# Substitutions in an antibody Fv directed at a bacterial GIY-YIG protein

The starting design was an antibody Fv that sat against a largely helical face of a bacterial GIY-YIG domain-containing protein. All structures described here were predicted, and all changes in binding were computed from them rather than measured.

Target: MKQPCVYLLASGFHGTLYLGVTTDLIRRIDQHKRNLVAGFTRRYHVHTLVWYEQHPTLDSAIPREKALKQWKRAWKIELIEQNNPRWLDLYPGLL

Starting design: VH: QVQLVQSGAEVKKPGSSVKVSCKASGGTFSDKLFHWVRQAPGQGLEWIGRIDANDGDTNYNQKFKGRATITADKSTSTAYMELSSLRSEDTAVYYCARPSPSNLTQLAYWGQGTLVTVSS VL: QIQLTQSPSSLSASVGDRVTITCSASSSVPLLYWYQQKPGKAPKAWIYYGSGLESGVPSRFSGSGSGTDYTLTISSLQPEDFATYYCQQYDDNIFTFGGGTKVEIK

Predicted structure:
């Protein structure tokens, strides 16, 4: 999927969350799952795609990602559970 | 559609307290976040604070800490704001407001406002 | 707490004029929002994330800026645009409003 996306990764059900933005969601999540992205997600094994949101442009996606970084954890959990209450991995459905 | 209906206008003496209510109806998000914002006559908007009705979590503008108390009753979808030790400069319209579910950091739905007048 | 200073505090303009108002933050803010308020009415959410238009907002409105300096522009002022405009930021669980800019009929 080569469209700007904002996404949340989790280490498991109600686990550690990582928020990101990308222009190619499938490639970026594959990189995270293969530990090819240095930093937080590699260190803490945060690889399950639990939420994403497609955007028409990166100019739309970047402010959204910055806004979500300001949200408390409980609000991010509610955002995930609105359409993914069991925190299932959404990555297979992208393929 | 979300509707926010506030309690009626009040006239108070200095040193007393006021408690304004805000009942939410309609929509799927009516029982979660409630904000309070006031506007003195001819003046701008001033954020007082907010409550998350699900867990009771509150945050206040530092200016109002110690005087403002925000509470919520989830079962009735009603939020309350109590302001104590009233002074004449507390004369204002008091609004309740709520964000949309898609953007929790901007206030999308507003009540009609409650005029509180503090005079001796 | 972050302070937002709007400029000008008021302005007079004619229908068809281009209007620009500014909002300056005391320190960098990640995102800025705009509201429109008409006399006797509650504010309406108008612009989100500094530049995104809320549903129903006419395309003559635009927002721009980042960091500490943000603008709202009306490309060709219409009679229904005479109102007071407020900026608002969110940072670290705190909401802050600017002082407002009143746009009046010349």
């Amino acid at each position: 999927m080569k469209q700007p996306c904002v996404y949340l990764l989790a280490s498991g059900f109600h686990g550690t969350l990582y928020l990101g933005v990308t222009t190619d969601l499938i490639r970026r999540i594959d990189q995270h799952k293969r530990n090819l992205v240095a930093g937080f997600t590699r260190r803490y094994h945060v690889h399950t795609l639990v939420w994403y949101e497609q955007h028409p442009t990166l100019d739309s996606a970047i402010p959204r990602e910055k806004a979500l970084k300001q949200w408390k954890r409980a609000w991010k959990i509610e955002l995930i559970e609105q359409n993914n209450p069991r925190w299932l991995d959404l990555y297979p459905g992208l393929l | 559609q979300v509707q926010l209906v506030q309690s009626g206008a009040e006239v108070k003496k200095p040193g007393s307290s006021v408690k304004v209510s805000c009942k939410a109806s309609g929509g799927t998000f009516s029982d979660k976040l409630f904000h309070w914002v006031r506007q003195a006559p001819g003046q701008g908007l001033e954020w007082i604070g907010r409550i998350d009705a699900n867990d009771g979590d509150t945050n206040y503008n530092q200016k109002f800490k110690g005087r403002a108390t925000i509470t919520a009753d989830k079962s009735t979808s009603t939020a309350y704001m109590e302001l104590s030790s009233l002074r004449s400069e507390d004369t204002a319209v008091y609004y309740c407001a709520r964000p949309s579910p898609s953007n929790l950091t901007q206030l999308a739905y507003w009540g009609q406002g409650t005029l509180v007048t503090v005079s001796s | 707490q972050i302070q937002l200073t709007q400029s000008p505090s008021s302005l007079s303009a004619s229908v068809g004029d281009r209007v620009t108002i500014t909002c300056s933050a005391s320190s960098s803010v990640p995102l800025l929002y705009w509201y429109q308020q008409k006399p006797g009415k509650a504010p309406k959410a108008w612009i989100y994330y500094g530049s995104g238009l809320e549903s129903g907002v006419p395309s003559r409105f635009s927002g721009s800026g980042s960091g500490t300096d943000y603008t709202l522009t009306i490309s060709s002022l219409q009679p229904e645009d005479f109102a007071t405009y407020y900026c608002q930021q969110y940072d670290d669980n705190i909401f802050t409003f600017g002082g407002g800019t009143k746009v009046e009929i010349k």

Numbering is sequential along each chain. Binder residues carry VH or VL, and residues without either belong to the target.

In CDR-H2, VH D52, VH D55 and VH D57 formed salt bridges with the target's loop residue K72, although the similarly positive VH R50 lay close to it. Nearby, W75 made a hydrogen bond with VH D52 and rested against VH L33 and VH L104, the latter also meeting W71. VH K32 paired with E78, and the backbone of VH S102 hydrogen-bonded to R64. VL L31 and VL Y49 covered the helical surface around P63 and A67, while VL P30 and CDR-L3 gathered around Q70. Each mutant was made from, and compared with, the best design at that point, termed the incumbent.

## VH D52L

The substitution VH D52L made the Fv far less likely to bind, by the model. The aspartate had engaged both K72 and W75, and leucine can supply neither a salt bridge nor a side-chain hydrogen bond. The mutant could not be placed reliably on the target, so this explanation rests on the original contacts. The starting design remained the incumbent.

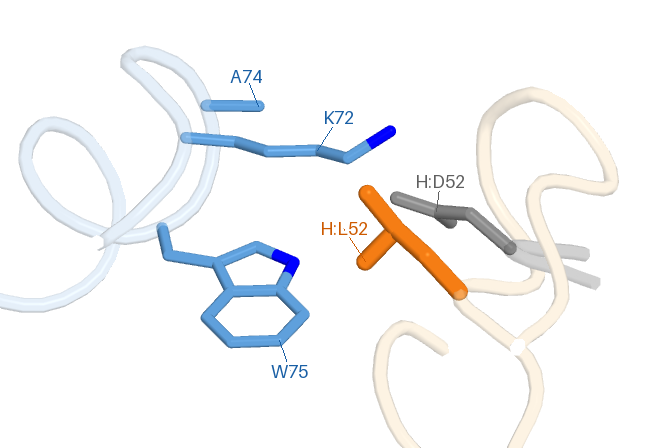
VH D52L beside K72, A74 and W75, with the old side chain in gray, the new one in orange and target residues in blue. Here and below, any dashes link polar atoms that lie close in one sampled model; the description keeps to bonds found in a majority of the models.

## VH K32G/L33Y

VH K32G/L33Y underperformed severely in silico and was discarded. In CDR-H1, the lysine had formed a salt bridge with E78 and the leucine had lain against W75. No dependable arrangement emerged for the mutant. Glycine may have loosened the loop, or tyrosine may have crowded the tryptophan, but their effects could not be separated.

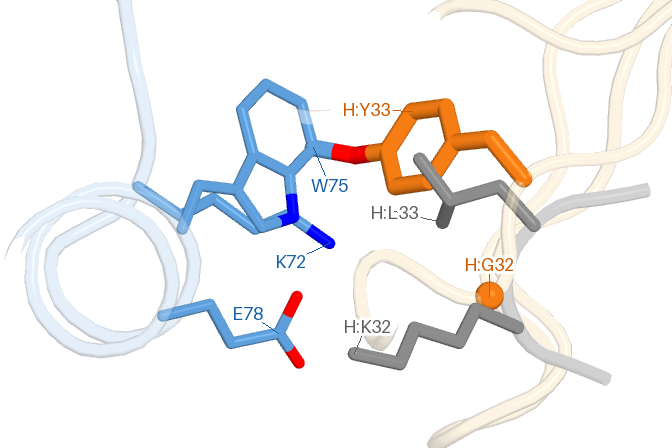
VH K32G/L33Y with target residues K72, W75 and E78.

## VH F29L/T105E

With VH F29L/T105E, the Fv outperformed the starting design by a wide margin in silico and became the incumbent. VH T105 in CDR-H3 had only grazed W71. The longer glutamate lay against that ring, hydrogen-bonded to it and formed a salt bridge with R64. VH F29 had brushed Q82, whereas its replacement made no lasting contact.

The surrounding interface shifted as well. VH S30 gained a backbone hydrogen bond to E78, and VH P101 settled against the same residue. Meanwhile, VH K32 lost its salt bridge, VL L31 left A67 and VL Y49 left P63. The contacts suggested glutamate as the main contributor, although this pair of substitutions could not establish that.

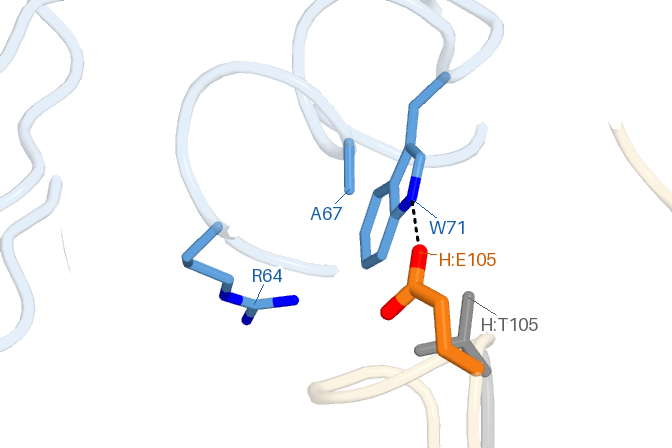
VH T105E with target R64, A67 and W71, the old binder superimposed on the new pose.

## VL G52R

VL G52R performed on a par with the incumbent in silico and was not retained. The CDR-L2 glycine had made no persistent contact, and arginine reached the backbone of Q54 with a hydrogen bond. That bond may have been worth little more than the cost of ordering a long, flexible side chain.

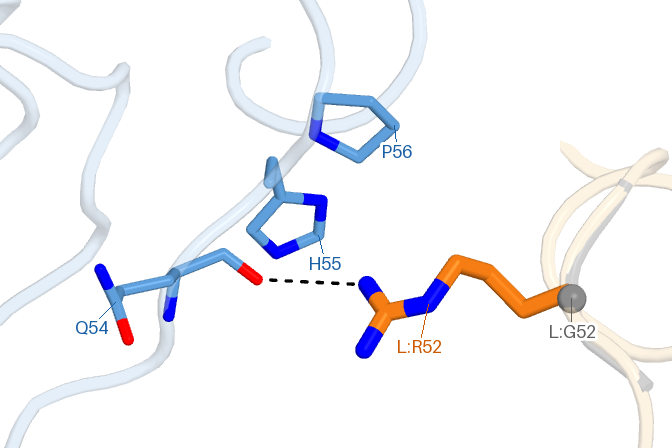
VL G52R near target Q54, H55 and P56.

## VH E105A

By the model, VH E105A was much less likely to bind. Alanine kept none of the contacts with R64 and W71, and those of VH S30 and VH P101 with E78 also disappeared. This single substitution isolated the importance of the glutamate, which appeared both to grip the target and to help seat neighbouring loop residues. VH E105 was kept.

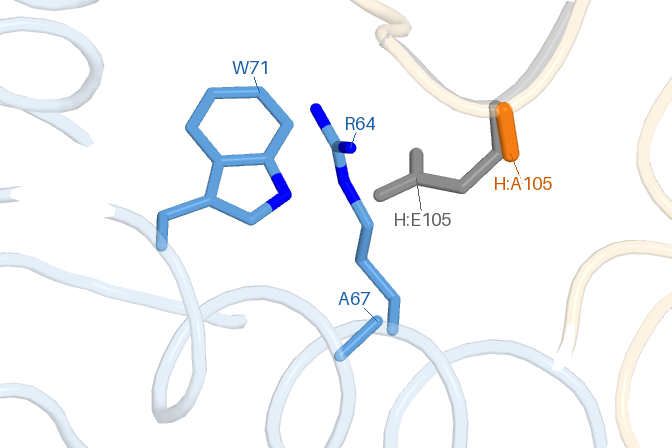
VH E105A with target R64, A67 and W71.

## VH S102G / VL L31D

The combination VH S102G / VL L31D underperformed heavily in silico and was set aside. The serine's backbone had hydrogen-bonded to R64 and the leucine had rested on P63, but the mutant's position on the target was uncertain. Glycine can make the same backbone bond, though it might leave CDR-H3 too mobile, and aspartate is a poor partner for a nonpolar proline ring. Either could have contributed.

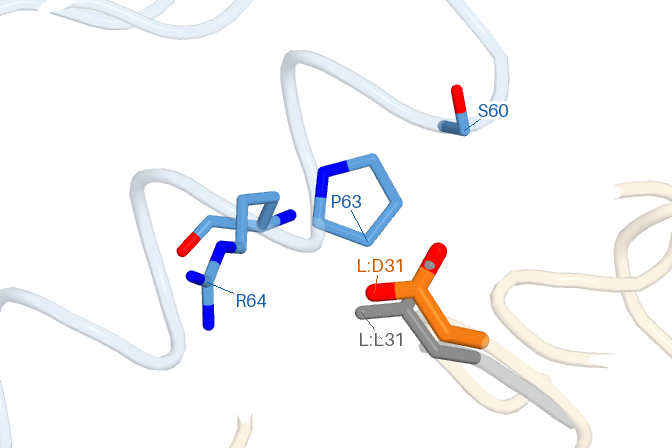
VL L31D with target S60, P63 and R64, the mutant overlaid on the earlier design's pose.

## VL P30G

VL P30G outperformed the incumbent in silico and replaced it. The CDR-L1 proline had by this stage been lying against P63, whereas glycine only skimmed D59 and P63. Elsewhere, the framework residue VL S66 came to rest against D59. Removing the rigid ring plausibly let VL settle more comfortably along the helix.

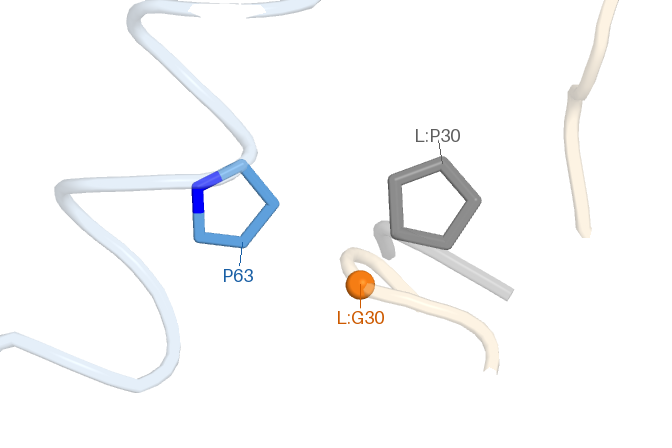
VL P30G beside target P63.

## VH S102D / VL L31I

The mutant VH S102D / VL L31I was far less likely to bind, by the model, and the incumbent stood. Beforehand, the serine had bonded to R64 through its backbone, and the leucine had spanned S60, P63 and R64. No trustworthy complex was obtained afterwards. Aspartate may have disturbed CDR-H3 despite the nearby arginine, or the branching of isoleucine close to the backbone may have fitted the helix poorly.

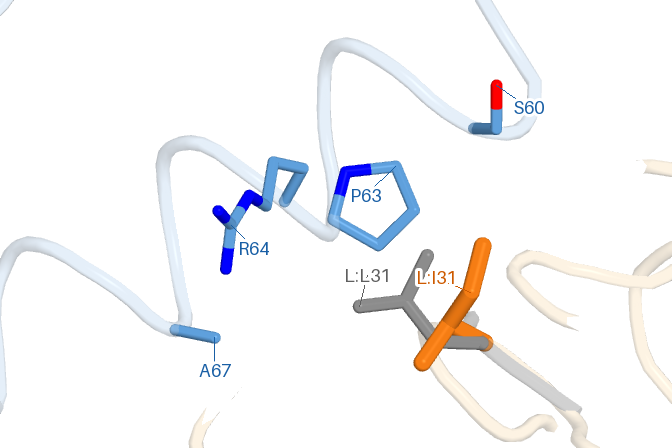
VL L31I with target S60, P63, R64 and A67, the mutant overlaid on the earlier design's pose.

## VH N103T / VL L31D

In silico, VH N103T / VL L31D greatly underperformed the incumbent and was dropped. Threonine, like the asparagine before it, made only glancing contact with R64 and W71. Aspartate, however, kept just a trace of the leucine's packing against S60, P63 and R64. VL Y49 also lost its hydrogen bond and packing with E53, and VL S66 left D59. These changes pointed to a need for a nonpolar side chain at VL 31, although that position was never changed alone.

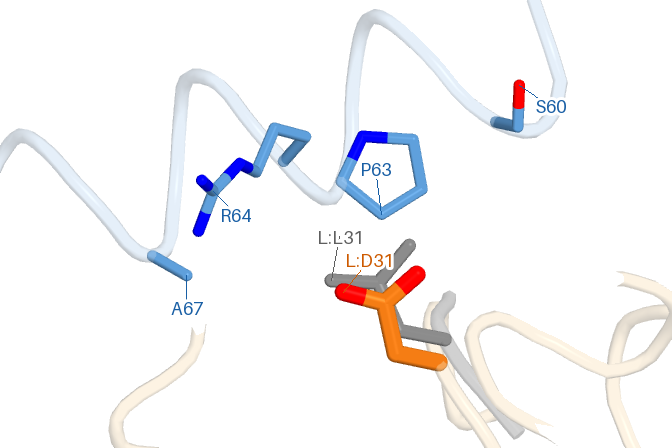
VL L31D with target S60, P63, R64 and A67.

## VH L29S

VH L29S left the Fv about as likely to bind as before, by the model, and the incumbent was unchanged. Neither leucine nor serine held a stable contact with the target, consistent with a position that contributed little in this setting.

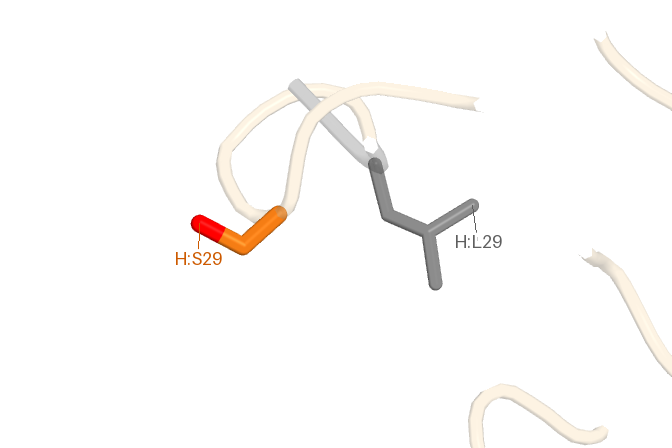
VH L29S, with no target residue near enough to be drawn.

## VL G30W

The VL G30W mutant underperformed in silico and was not carried forward. Where glycine had skimmed D59 and P63, tryptophan lay against I62 and K66. New packing also appeared between VH R50 and W75, and from VH E105 and VL L31 onto A67. However, VH E105 lost its salt bridge with R64, and VL Y49 lost its hold on E53. The bulky ring seemed to displace the Fv, adding packing at the expense of more valuable polar contacts.

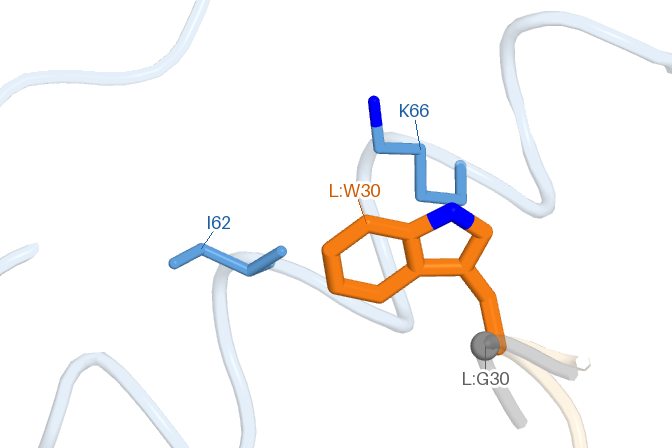
VL G30W with target I62 and K66, the old binder superimposed on the new pose.

## VH L29S / VL G52R

Together, VH L29S / VL G52R roughly matched the incumbent in silico, and the pair was not adopted. VH 29 still lacked a consistent partner, and the arginine again added a hydrogen bond to the backbone of Q54. Substitutions that had been neutral separately thus stayed neutral in combination.

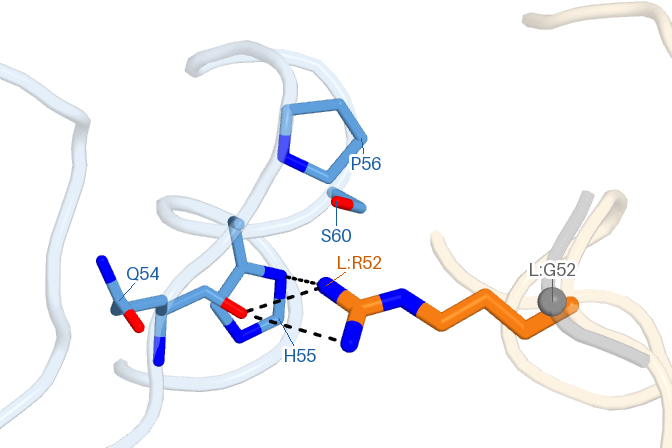
VL G52R with target Q54, H55, P56 and S60.

## VH R50Y/D55F

Binding became much less likely, by the model, with VH R50Y/D55F, so both original residues stayed. Tyrosine removed a positive charge close to K72, which might have been expected to help, but phenylalanine removed a salt bridge to the same lysine. The mutant had no well-defined placement. Loss of the acid and crowding by the aromatic rings were both plausible causes.

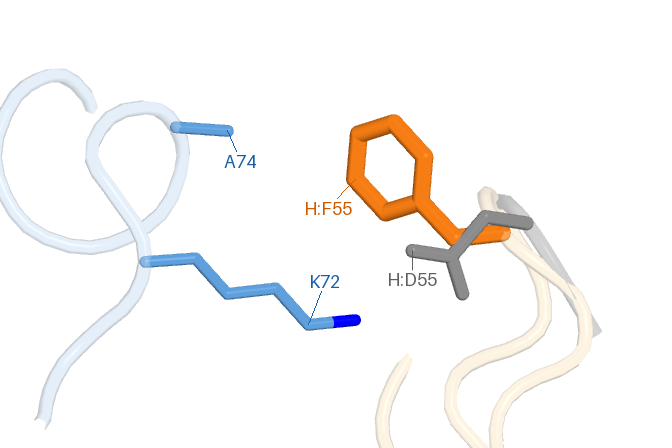
VH D55F with target K72 and A74, the mutant overlaid on the earlier design's pose.

## VH L29S/D31I/N103L

VH L29S/D31I/N103L was more likely to bind, by the model, and became the incumbent. VH D31 had held a negative charge near E78, and isoleucine removed it while packing against both W75 and E78. Unlike the leucine it replaced, VH S29 now hydrogen-bonded to E78. VH L103 touched R64 and W71 as lightly as asparagine had. Since VH L29S alone had been neutral, relief of repulsion and added packing at VH 31 offered the simplest explanation, but no single substitution could be credited.

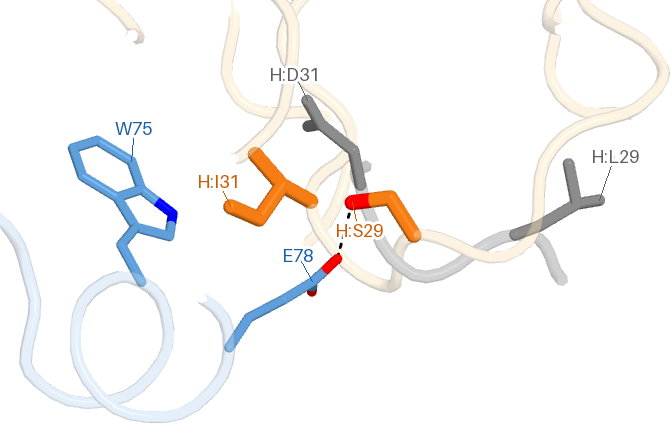
VH L29S/D31I with target W75 and E78.

## VH I31S

VH I31S performed about as well as the incumbent in silico, and isoleucine was retained. Serine exchanged the packing against W75 and E78 for a backbone hydrogen bond to E78. That such different side chains served similarly suggested that the absence of a negative charge mattered more here than hydrophobic bulk.

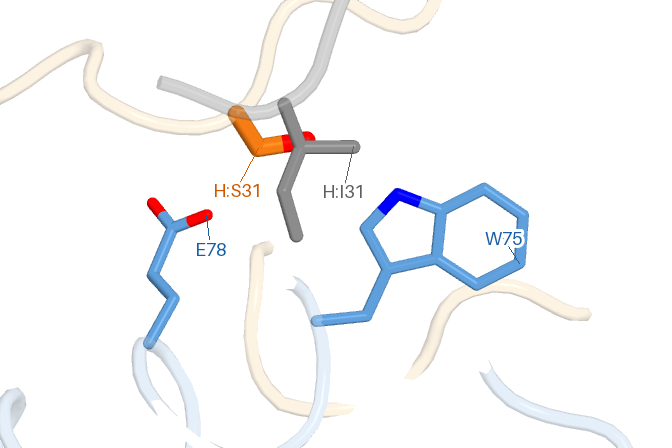
VH I31S with target W75 and E78.

## VH F29S/D31I/N103L/T105E / VL P30G

The best design overall carried VH F29S/D31I/N103L/T105E and VL P30G. By the model, it was far more likely to bind than the starting design, and its interface was predicted with confidence.

Final design: VH: QVQLVQSGAEVKKPGSSVKVSCKASGGTSSIKLFHWVRQAPGQGLEWIGRIDANDGDTNYNQKFKGRATITADKSTSTAYMELSSLRSEDTAVYYCARPSPSLLEQLAYWGQGTLVTVSS VL: QIQLTQSPSSLSASVGDRVTITCSASSSVGLLYWYQQKPGKAPKAWIYYGSGLESGVPSRFSGSGSGTDYTLTISSLQPEDFATYYCQQYDDNIFTFGGGTKVEIK

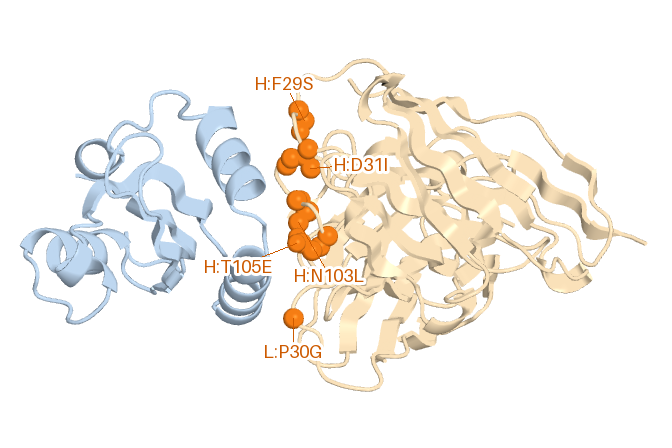
The whole final complex, with the target in pale blue, the binder in pale orange and side chains that differ from the start as orange spheres.

The predictions favored a binder that met the target's basic residues with acids: VH D52, VH D55 and VH D57 around K72, and a glutamate at VH 105 long enough to reach both R64 and W71. Single substitutions supported VH D52 and VH E105 most directly. Nonpolar packing came from VH L33 and VH L104 at the tryptophans and from VL L31 along the P63 helix, while VL Y49 and the backbone of VH S102 also held R64.

Around E78, the favored designs had uncharged residues, with either isoleucine or serine at VH 31. At VL 30, glycine was preferred to proline or tryptophan, and an added hydrogen bond from VL 52 brought no evident benefit. The predictions argued against replacing the acids facing K72 or R64 with nonpolar residues and against bulk at VL 30. More tentatively, because the evidence came from combined substitutions, they favored keeping VH S102 and VL L31 and avoiding negative charge beside E78 or P63.